User: The target is a general stress protein FMN-binding split barrel domain-containing protein from Deinococcus.
Target sequence: MSKTLKDLARDMRGIDLCLFATHTAYGHIAQRPMSNNGEVEYDGNSYFFTWKDSRTVHDIEKDAKVSLGFQGKGGLFVAVEGHATVTEHRPTMQPHWTPDLDQWFEQGLETPGICMIRVEATRIAYWQKGDEGEIKP
Starting binder, the first incumbent: SRAQLRRVVRSMLGFLRFYSEVDDEEDYQFFLNQREAYARRKGMDVVLEAIAEARKEPSSRESARRLRALLERELARLEQ

Computed backbone of the complex, before any changes:
């Protein structure tokens, strides 16, 4: 049975980390874990807080095509092809802030160098115990 | 506080699960530097000591595995 986006969003609840892949300046692909808000219903957008001087942000500024990998319960794997944008605009960042981020960003949204990455999915592939498919949101 | 330390250690362990399997010196060092700076500001000496020990390893993967082991022991102690 193929999954709708609503089905997938339900299965993605509770996934707190994902792998975030970028194109490096020297022609490789790099990945690192990034915090995901598993408390919200996935709607094809993912939001990550980080620092402007990170390699992740520098890579995105050169090539905005990115990939996200999620691993869920029951053998679920989700691969997102996406387009990343970076913002420092406080009103845009505020709705996506979670209180646990205070431990890394001591001054909240006023922390020097803070930014937010939005990844908008263009294709979502999934696999779970022989079931597989894709969603073009 | 003890609760805050527990949350920091749990958060770090989540990231270290991935870094234990991948050699990526640049992103791992950025992760360590940010966590070290935070731990220093909050006086979390046990985290600082664990990071210092982990930095002795020759690769990011080995460093992450060492740090993971040290912090798993600390988490067990904090949850007693």
């Amino acid at each position: 049975m193929s999954k709708t986006l609503k089905d997938l969003a339900r299965d993605m609840r509770g996934i707190d980390l994902c792998l975030f892949a970028t194109h490096t300046a020297y022609g490789h692909i790099a990945q690192r874990p990034m915090s995901n808000n598993g408390e919200v219903e996935y709607d094809g957008n993912s939001y990550f807080f980080t620092w402007k001087d990170s390699r992740t942000v520098h890579d995105i500024e050169k090539d905005a095509k990115v990939s996200l990998g999620f691993q869920g319960k029951g053998g679920l794997f989700v691969a997102v092809e996406g387009h990343a944008t970076v913002t420092e605009h406080r009103p845009t960042m505020q709705p996506h802030w979670t209180p646990d981020l205070d431990q890394w960003f001591e001054q909240g949204l006023e922390t020097p160098g803070i930014c937010m990455i939005r990844v908008e999915a263009t294709r979502i592939a999934y696999w779970q115990k022989g079931d597989e498919g894709e969603i073009k949101p | 506080s003890r609760a805050q330390l527990r949350r920091v250690v749990r958060s770090m362990l989540g990231f270290l699960r991935f870094y234990s399997e991948v050699d990526d010196e640049e992103d791992y060092q950025f992760f360590l530097n940010q966590r070290e700076a935070y731990a220093r500001r909050k006086g979390m000496d046990v985290v600082l000591e664990a990071i210092a020990e982990a930095r002795k390893e020759p690769s990011s993967r080995e460093s992450a595995r060492r740090l993971r082991a040290l912090l798993e022991r600390e988490l067990a102690r904090l949850e007693q």
None of the binders discussed here has been made or tested; the structures and the binding effects are all computed. For the first step, how would R41→Y + K42→E change the interaction with the target?

Model: It is predicted to weaken it greatly, so the incumbent stays. R41 sits on the binder's helix 2, where it lies against the target's E106 and forms a salt bridge with it. K42, next door, has no steady contact. With both mutations the model no longer places the binder confidently, so no new contacts can be read. A likely reason is charge: tyrosine cannot pair with E106, and K42→E adds a negative charge nearby. The two effects can't be separated here.

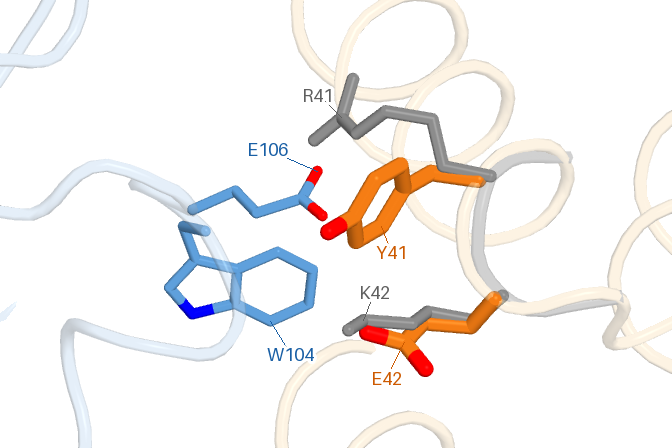
R41→Y + K42→E on the binder, old side chains gray and new ones orange, near the target's W104 and E106 in blue, with the variant laid onto the earlier design's pose. Each close-up shows one of several predicted models, with close polar atoms joined by dashes; only those that persist from model to model count as bonds in the text.

User: What verdict would you give F30→W + Q34→Y + Y38→Q for binding the target?

Model: Unfavourable; predicted binding goes down by a large margin, and the incumbent is kept. All three residues are on helix 2. F30 touches the target's W51 and S54, Q34 touches W51, and Y38 rests against Q103 and W104. The variant has no reliable modelled pose. Perhaps two larger aromatics crowd the W51 area while Y38→Q gives up an aromatic partner for W104, but the step doesn't show which mutation matters most.

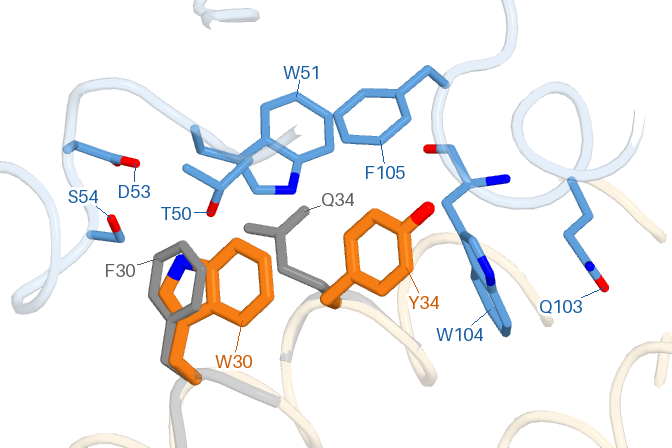
F30→W and Q34→Y on the binder, near the target's W51, S54, Q103 and W104, with the variant laid onto the earlier design's pose.

User: Should I expect D27→Q + R35→Y to leave binding to the target intact, or change it?

Model: Change it, for the worse, according to the prediction; the incumbent stands. On helix 2, D27 forms salt bridges with the target's R32 and R55. Q27 still touches R32, but both salt bridges are gone, as expected when a neutral side chain replaces an acid. R35 lies against W104, and so does Y35, though the binder's Y38 loses its own contact with W104. The lost charge pairing is the clearest candidate, but R35→Y may share the blame.

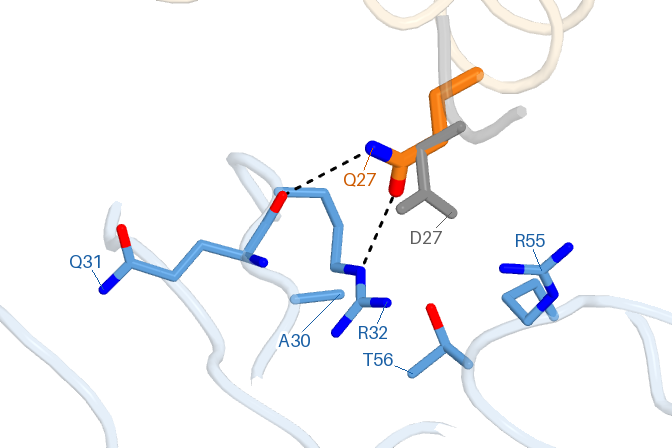
D27→Q on the binder, near the target's R32 and R55.

User: I would be grateful to learn whether the F15→L + E26→D + R41→S variant is expected to keep, gain or lose binding to the target.

Model: It is likely to lose binding, and by a lot, so the incumbent remains. F15, on helix 1, fills a greasy spot against the target's L17 and P33. E26, at the start of helix 2, pairs with R55, and R41 pairs with E106. The model is not confident where this variant sits. Each mutation shortens a side chain at a contact point, and serine also drops a charge, so a looser interface is plausible. No single mutation can be blamed.

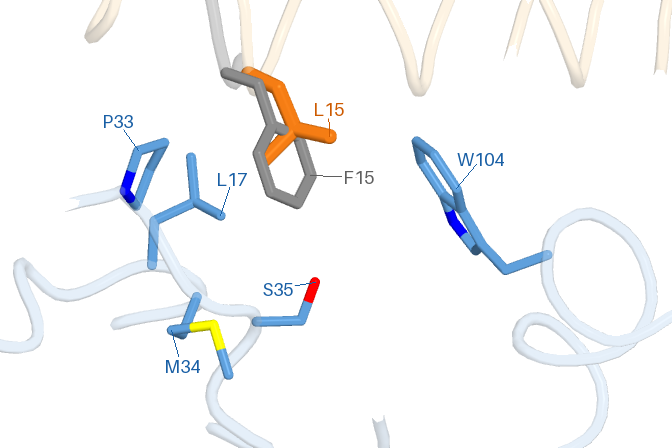
F15→L on the binder, near the target's L17, P33 and W104.

User: How would F18→L change the interaction with the target?

Model: It is predicted to strengthen it, and F18→L is carried into the new incumbent. F18, on helix 1, touches the target's L19 and P33; L18 touches both and adds L17. Elsewhere in the binder, R7 gains a salt bridge with D102, S11 a hydrogen bond to Q103, and F15 a contact with W104, while Y38 loses W104. The smaller, still greasy leucine may simply fit this patch better.

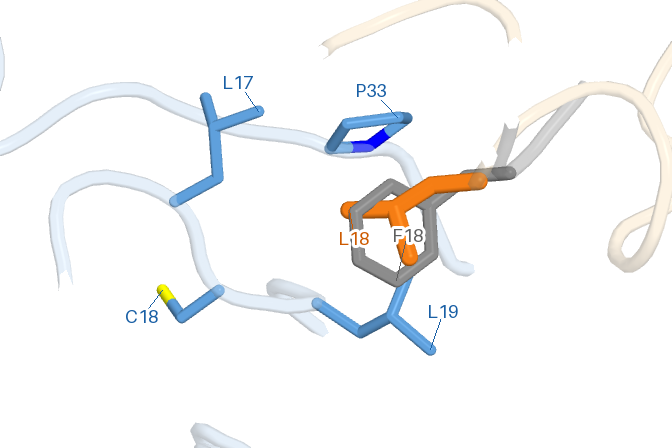
F18→L on the binder, near the target's L17, L19 and P33.

User: From that incumbent, what verdict would you give E26→Q for binding the target?

Model: Strongly unfavourable; predicted binding goes down, and the mutation is dropped. E26 both touches the target's R55 and forms a salt bridge with it. Glutamine is nearly the same size but has no charge, and the model loses confidence in the pose. As this is a single mutation, the fall belongs to it, and the missing negative charge is the probable reason.

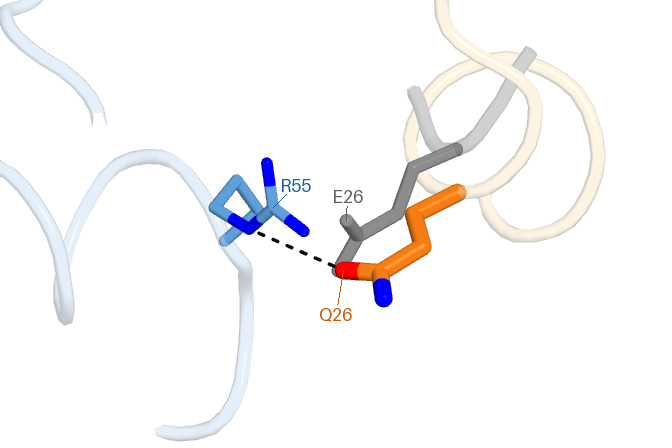
E26→Q on the binder, facing the target's R55.

User: Should I expect V8→N + F15→W to leave binding to the target intact, or change it?

Model: Change it, much for the worse, by prediction; the incumbent holds. On helix 1, V8 only grazes the target's Q103, and N8 does the same. F15 touches L17, P33 and W104; W15 keeps those and adds M34 and S35. Yet the binder's R7 loses its salt bridge with D102, V22 loses Q31, and F30 loses S54. Tryptophan's extra bulk may disturb the fit around it, but the contacts don't fully explain so large a drop.

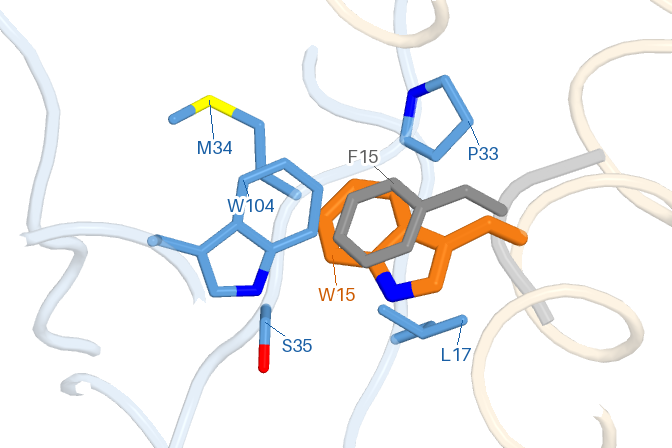
F15→W on the binder, near the target's L17, P33, M34, S35 and W104.

User: I would be grateful to learn whether the V8→T + E26→D variant is expected to keep, gain or lose binding to the target.

Model: It is likely to lose binding, again heavily, and the incumbent is unchanged. V8 makes only slight contact with the target's Q103, whereas E26 holds R55 through a salt bridge. The modelled pose is unreliable. Aspartate keeps the negative charge but is shorter, so it may reach R55 less well; V8→T could also contribute.

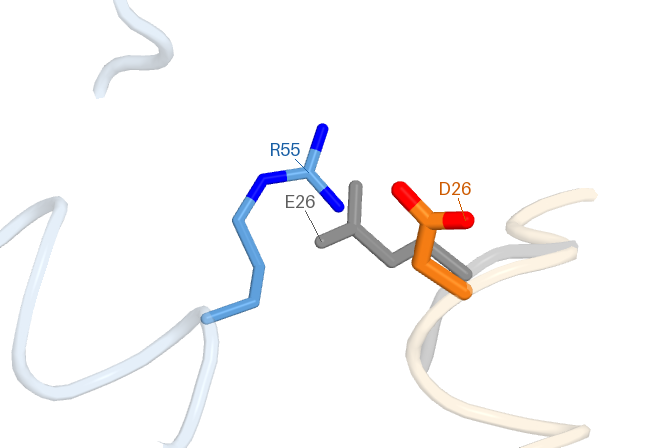
E26→D on the binder, facing the target's R55.

User: How would V22→G + R41→Q change the interaction with the target?

Model: It is predicted to weaken it severely, so neither mutation is kept. V22, in the loop between helices 1 and 2, touches the target's L19 and Q31; R41 forms its salt bridge with E106. The model can't settle on a pose. Glycine has no side chain to cover L19, and glutamine has no charge for E106, so either loss could matter.

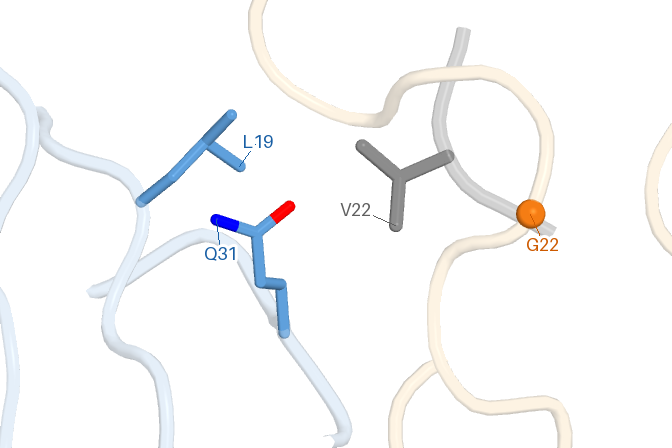
V22→G on the binder, near the target's L19 and Q31, with the variant laid onto the earlier design's pose.

User: What verdict would you give R41→K for binding the target?

Model: Neutral; predicted binding is about flat, and the incumbent keeps its arginine. K41 still forms the salt bridge with the target's E106, though it loses some of the close contact R41 had. Both side chains are positively charged, which probably explains why the swap is tolerated.

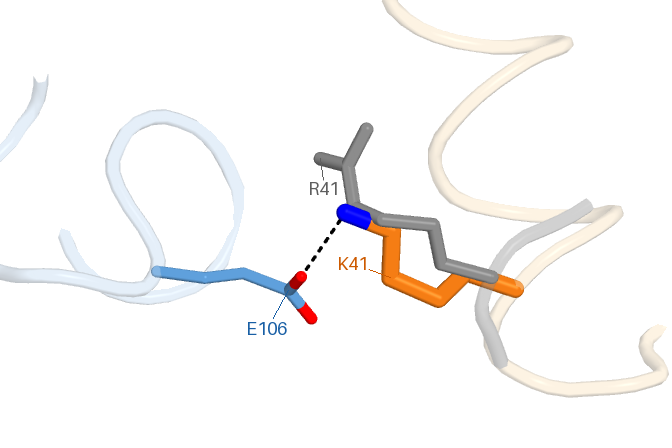
R41→K on the binder, facing the target's E106.

User: Should I expect Q34→L to leave binding to the target intact, or change it?

Model: Change it, far for the worse, in the model's estimate; Q34 stays. Q34 lies against the target's W51 from helix 2. Leucine is similar in size but greasy, and with it the confident pose disappears. This single mutation suggests that a polar side chain suits the spot better, although the contacts alone don't show why.

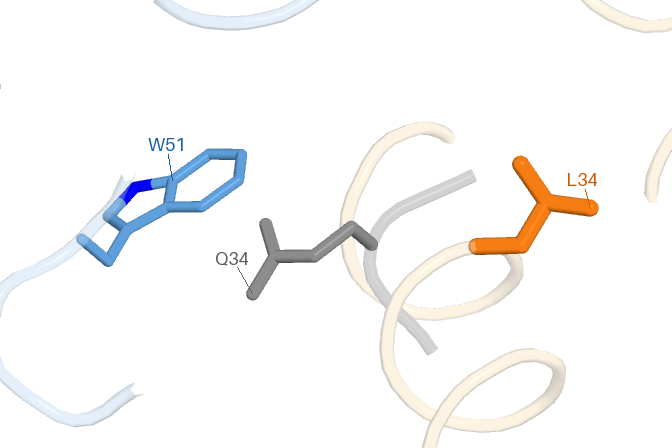
Q34→L on the binder, near the target's W51, with the variant laid onto the earlier design's pose.

User: I would be grateful to learn whether the R7→Y + L18→M variant is expected to keep, gain or lose binding to the target.

Model: It is likely to lose binding, by a wide margin, and the incumbent is retained. R7's salt bridge with the target's D102 gives way to a Y7 contact with Q103. M18 keeps L18's contacts with L17, L19 and P33. Elsewhere in the binder, S11 loses its hydrogen bond to Q103, and F15 and F31 lose W104. Losing R7's charge may hurt, but the step doesn't separate it from L18→M.

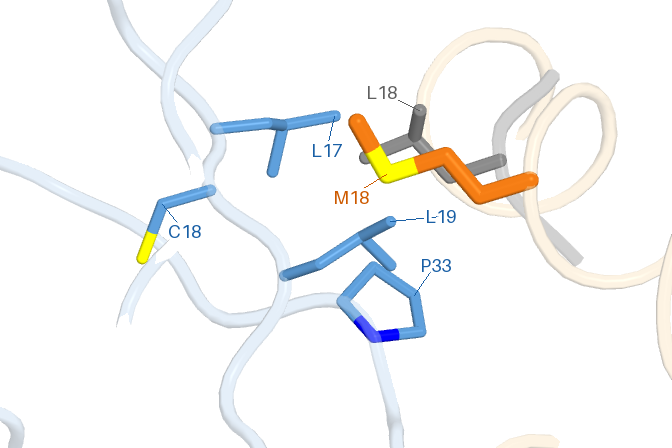
L18→M on the binder, near the target's L17, L19 and P33.

User: How would F15→S change the interaction with the target?

Model: It is predicted to weaken it drastically; F15 remains. F15 covers the target's L17, P33 and W104. Serine is small and polar, so it probably leaves that greasy surface uncovered, and no trustworthy pose results. Here the loss traces to this one position.

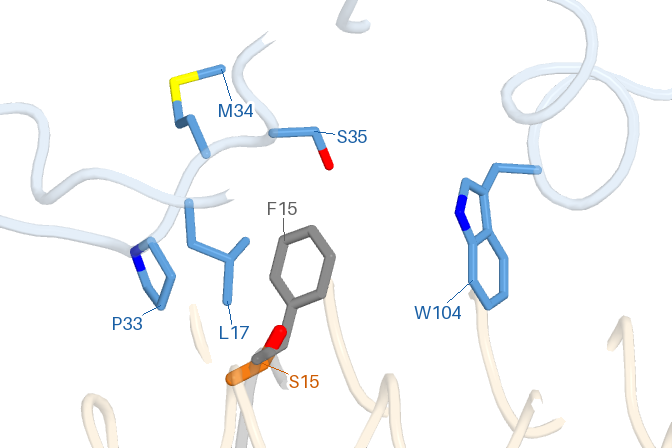
F15→S on the binder, near the target's L17, P33 and W104.

User: What verdict would you give V22→Y for binding the target?

Model: Very unfavourable; predicted binding goes down, and V22 stays. Valine touches the target's L19 and Q31 from the loop. Tyrosine is much larger and probably too bulky for this place, and the model no longer finds a dependable pose.

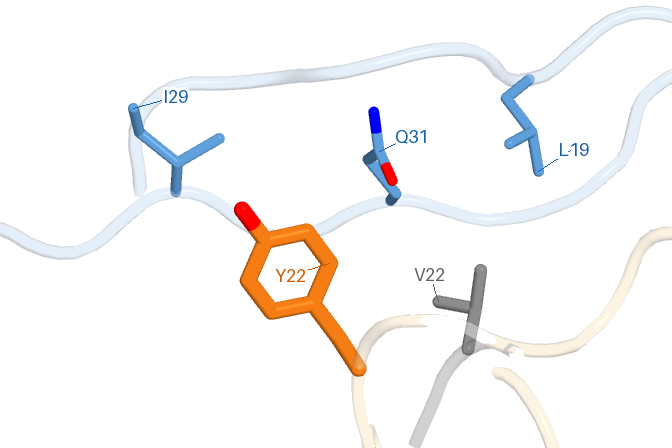
V22→Y on the binder, near the target's L19 and Q31.

User: Should I expect S11→K + Q34→E to leave binding to the target intact, or change it?

Model: Change it, for the better, by prediction; both mutations enter the new incumbent. On helix 1, S11 has one hydrogen bond to the target's Q103. K11 forms salt bridges with D16 and D100, hydrogen-bonds to S35, and touches Q103 and W104. On helix 2, E34 keeps W51 and adds W104. L18 loses L17. Lysine's positive charge between two acids is a likely source of the gain, but Q34→E isn't tested separately.

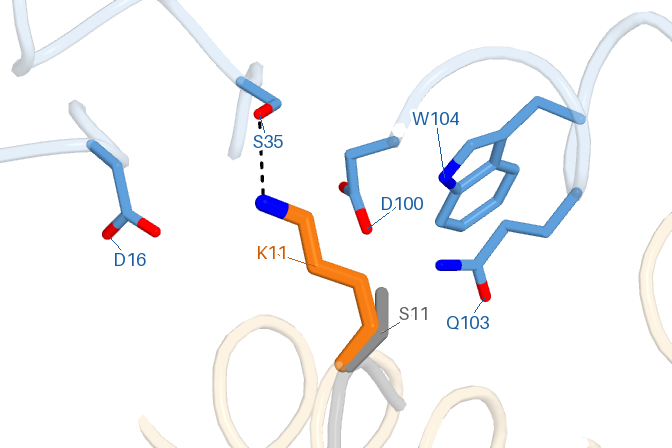
S11→K on the binder, near the target's D16, S35, D100, Q103 and W104.

User: From there, I would be grateful to learn whether the R6→I + V22→I + F30→E variant is expected to keep, gain or lose binding to the target.

Model: It is likely to gain binding, and all three mutations join the new incumbent. Position 6, on helix 1, has no steady target contact before or after. I22 keeps V22's contact with the target's L19 and adds Q31. F30 touches W51 and S54; E30 instead touches R55 and hydrogen-bonds to its backbone. The binder's D24 also gains a hydrogen bond to the backbone of Q31, L18 regains L17, and F15 loses S35. An acid near R55 is a sensible charge match, but credit can't be divided among the three.

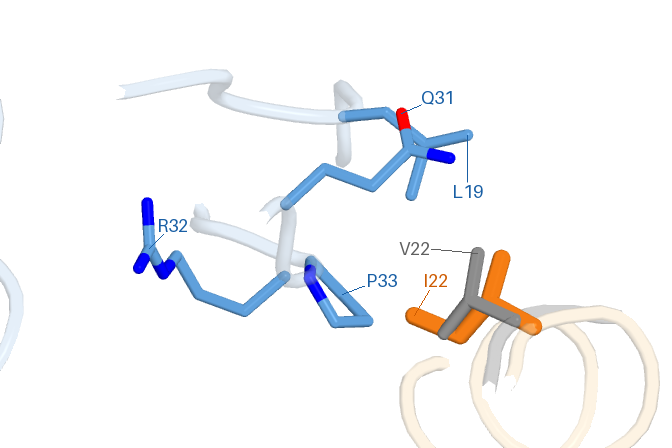
V22→I on the binder, near the target's L19 and Q31.

User: How would E25→L + V46→G + R61→Q change the interaction with the target?

Model: It is predicted to weaken it, so the incumbent stays. These positions, on helices 2, 3 and 4, have no steady target contact before or after. Elsewhere, K11 loses its salt bridge with the target's D100 and its contact with Q103, and F15 loses W104, while F15 gains S35 and Y38 gains W104. Why such remote mutations would cause this isn't clear from the contacts.

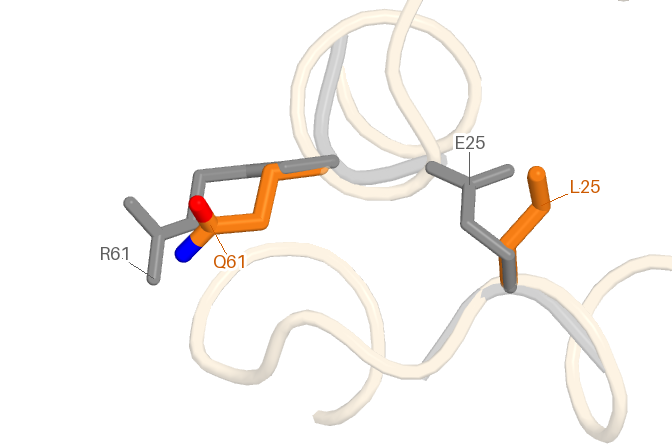
E25→L and R61→Q on the binder, with no target residue close enough to be drawn.

User: Which design stands at the end, and what does this target want from a binder?

Model: The final design carries R6→I, S11→K, F18→L, V22→I, F30→E and Q34→E, and is predicted to bind far better than the start, with a confident interface.
Final binder: SRAQLIRVVRKMLGFLRLYSEIDDEEDYQEFLNEREAYARRKGMDVVLEAIAEARKEPSSRESARRLRALLERELARLEQ

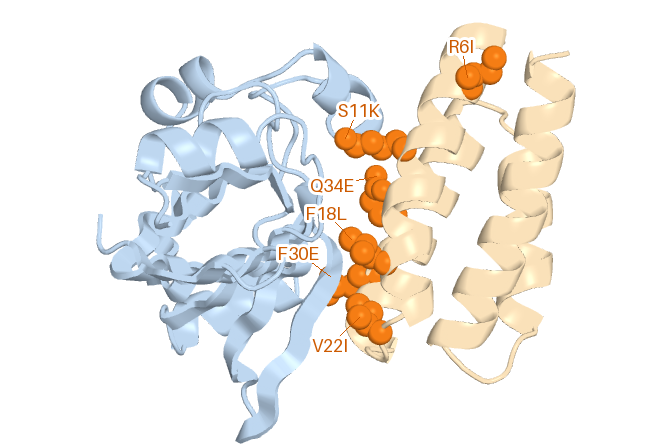
The whole final complex, target pale blue and binder pale orange, with the side chains that differ from the start as orange spheres.

The predictions favor a greasy face on helix 1 and the loop after it. F15 covers the target's L17, P33 and W104; serine fails there alone, and leucine and tryptophan fail in combinations. Position 18 does better with leucine than phenylalanine. Position 22 favors a mid-sized greasy residue: tyrosine fails alone, glycine fails in company, and isoleucine sits in a successful combination.

Around that face, charge should match charge. The target's R32 and R55 call for acids at D24, E26 and D27. E26 is the best supported, since E26→Q alone is predicted to be very costly; E26→D appears only in failed combinations. E30 also suits R55, though it arrives with other changes. The target's E106 wants a positive charge at position 41, where arginine and lysine score alike, and K11 answers D16 and D100. Position 34, beside W51 and W104, rejects leucine and accepts glutamine or glutamate.

What to avoid, then, is neutralizing those charged positions, putting bulk in the loop at 22, or stripping F15 of its aromatic ring. Residues far from the interface also deserve caution, because changing several together is predicted to hurt without an obvious reason.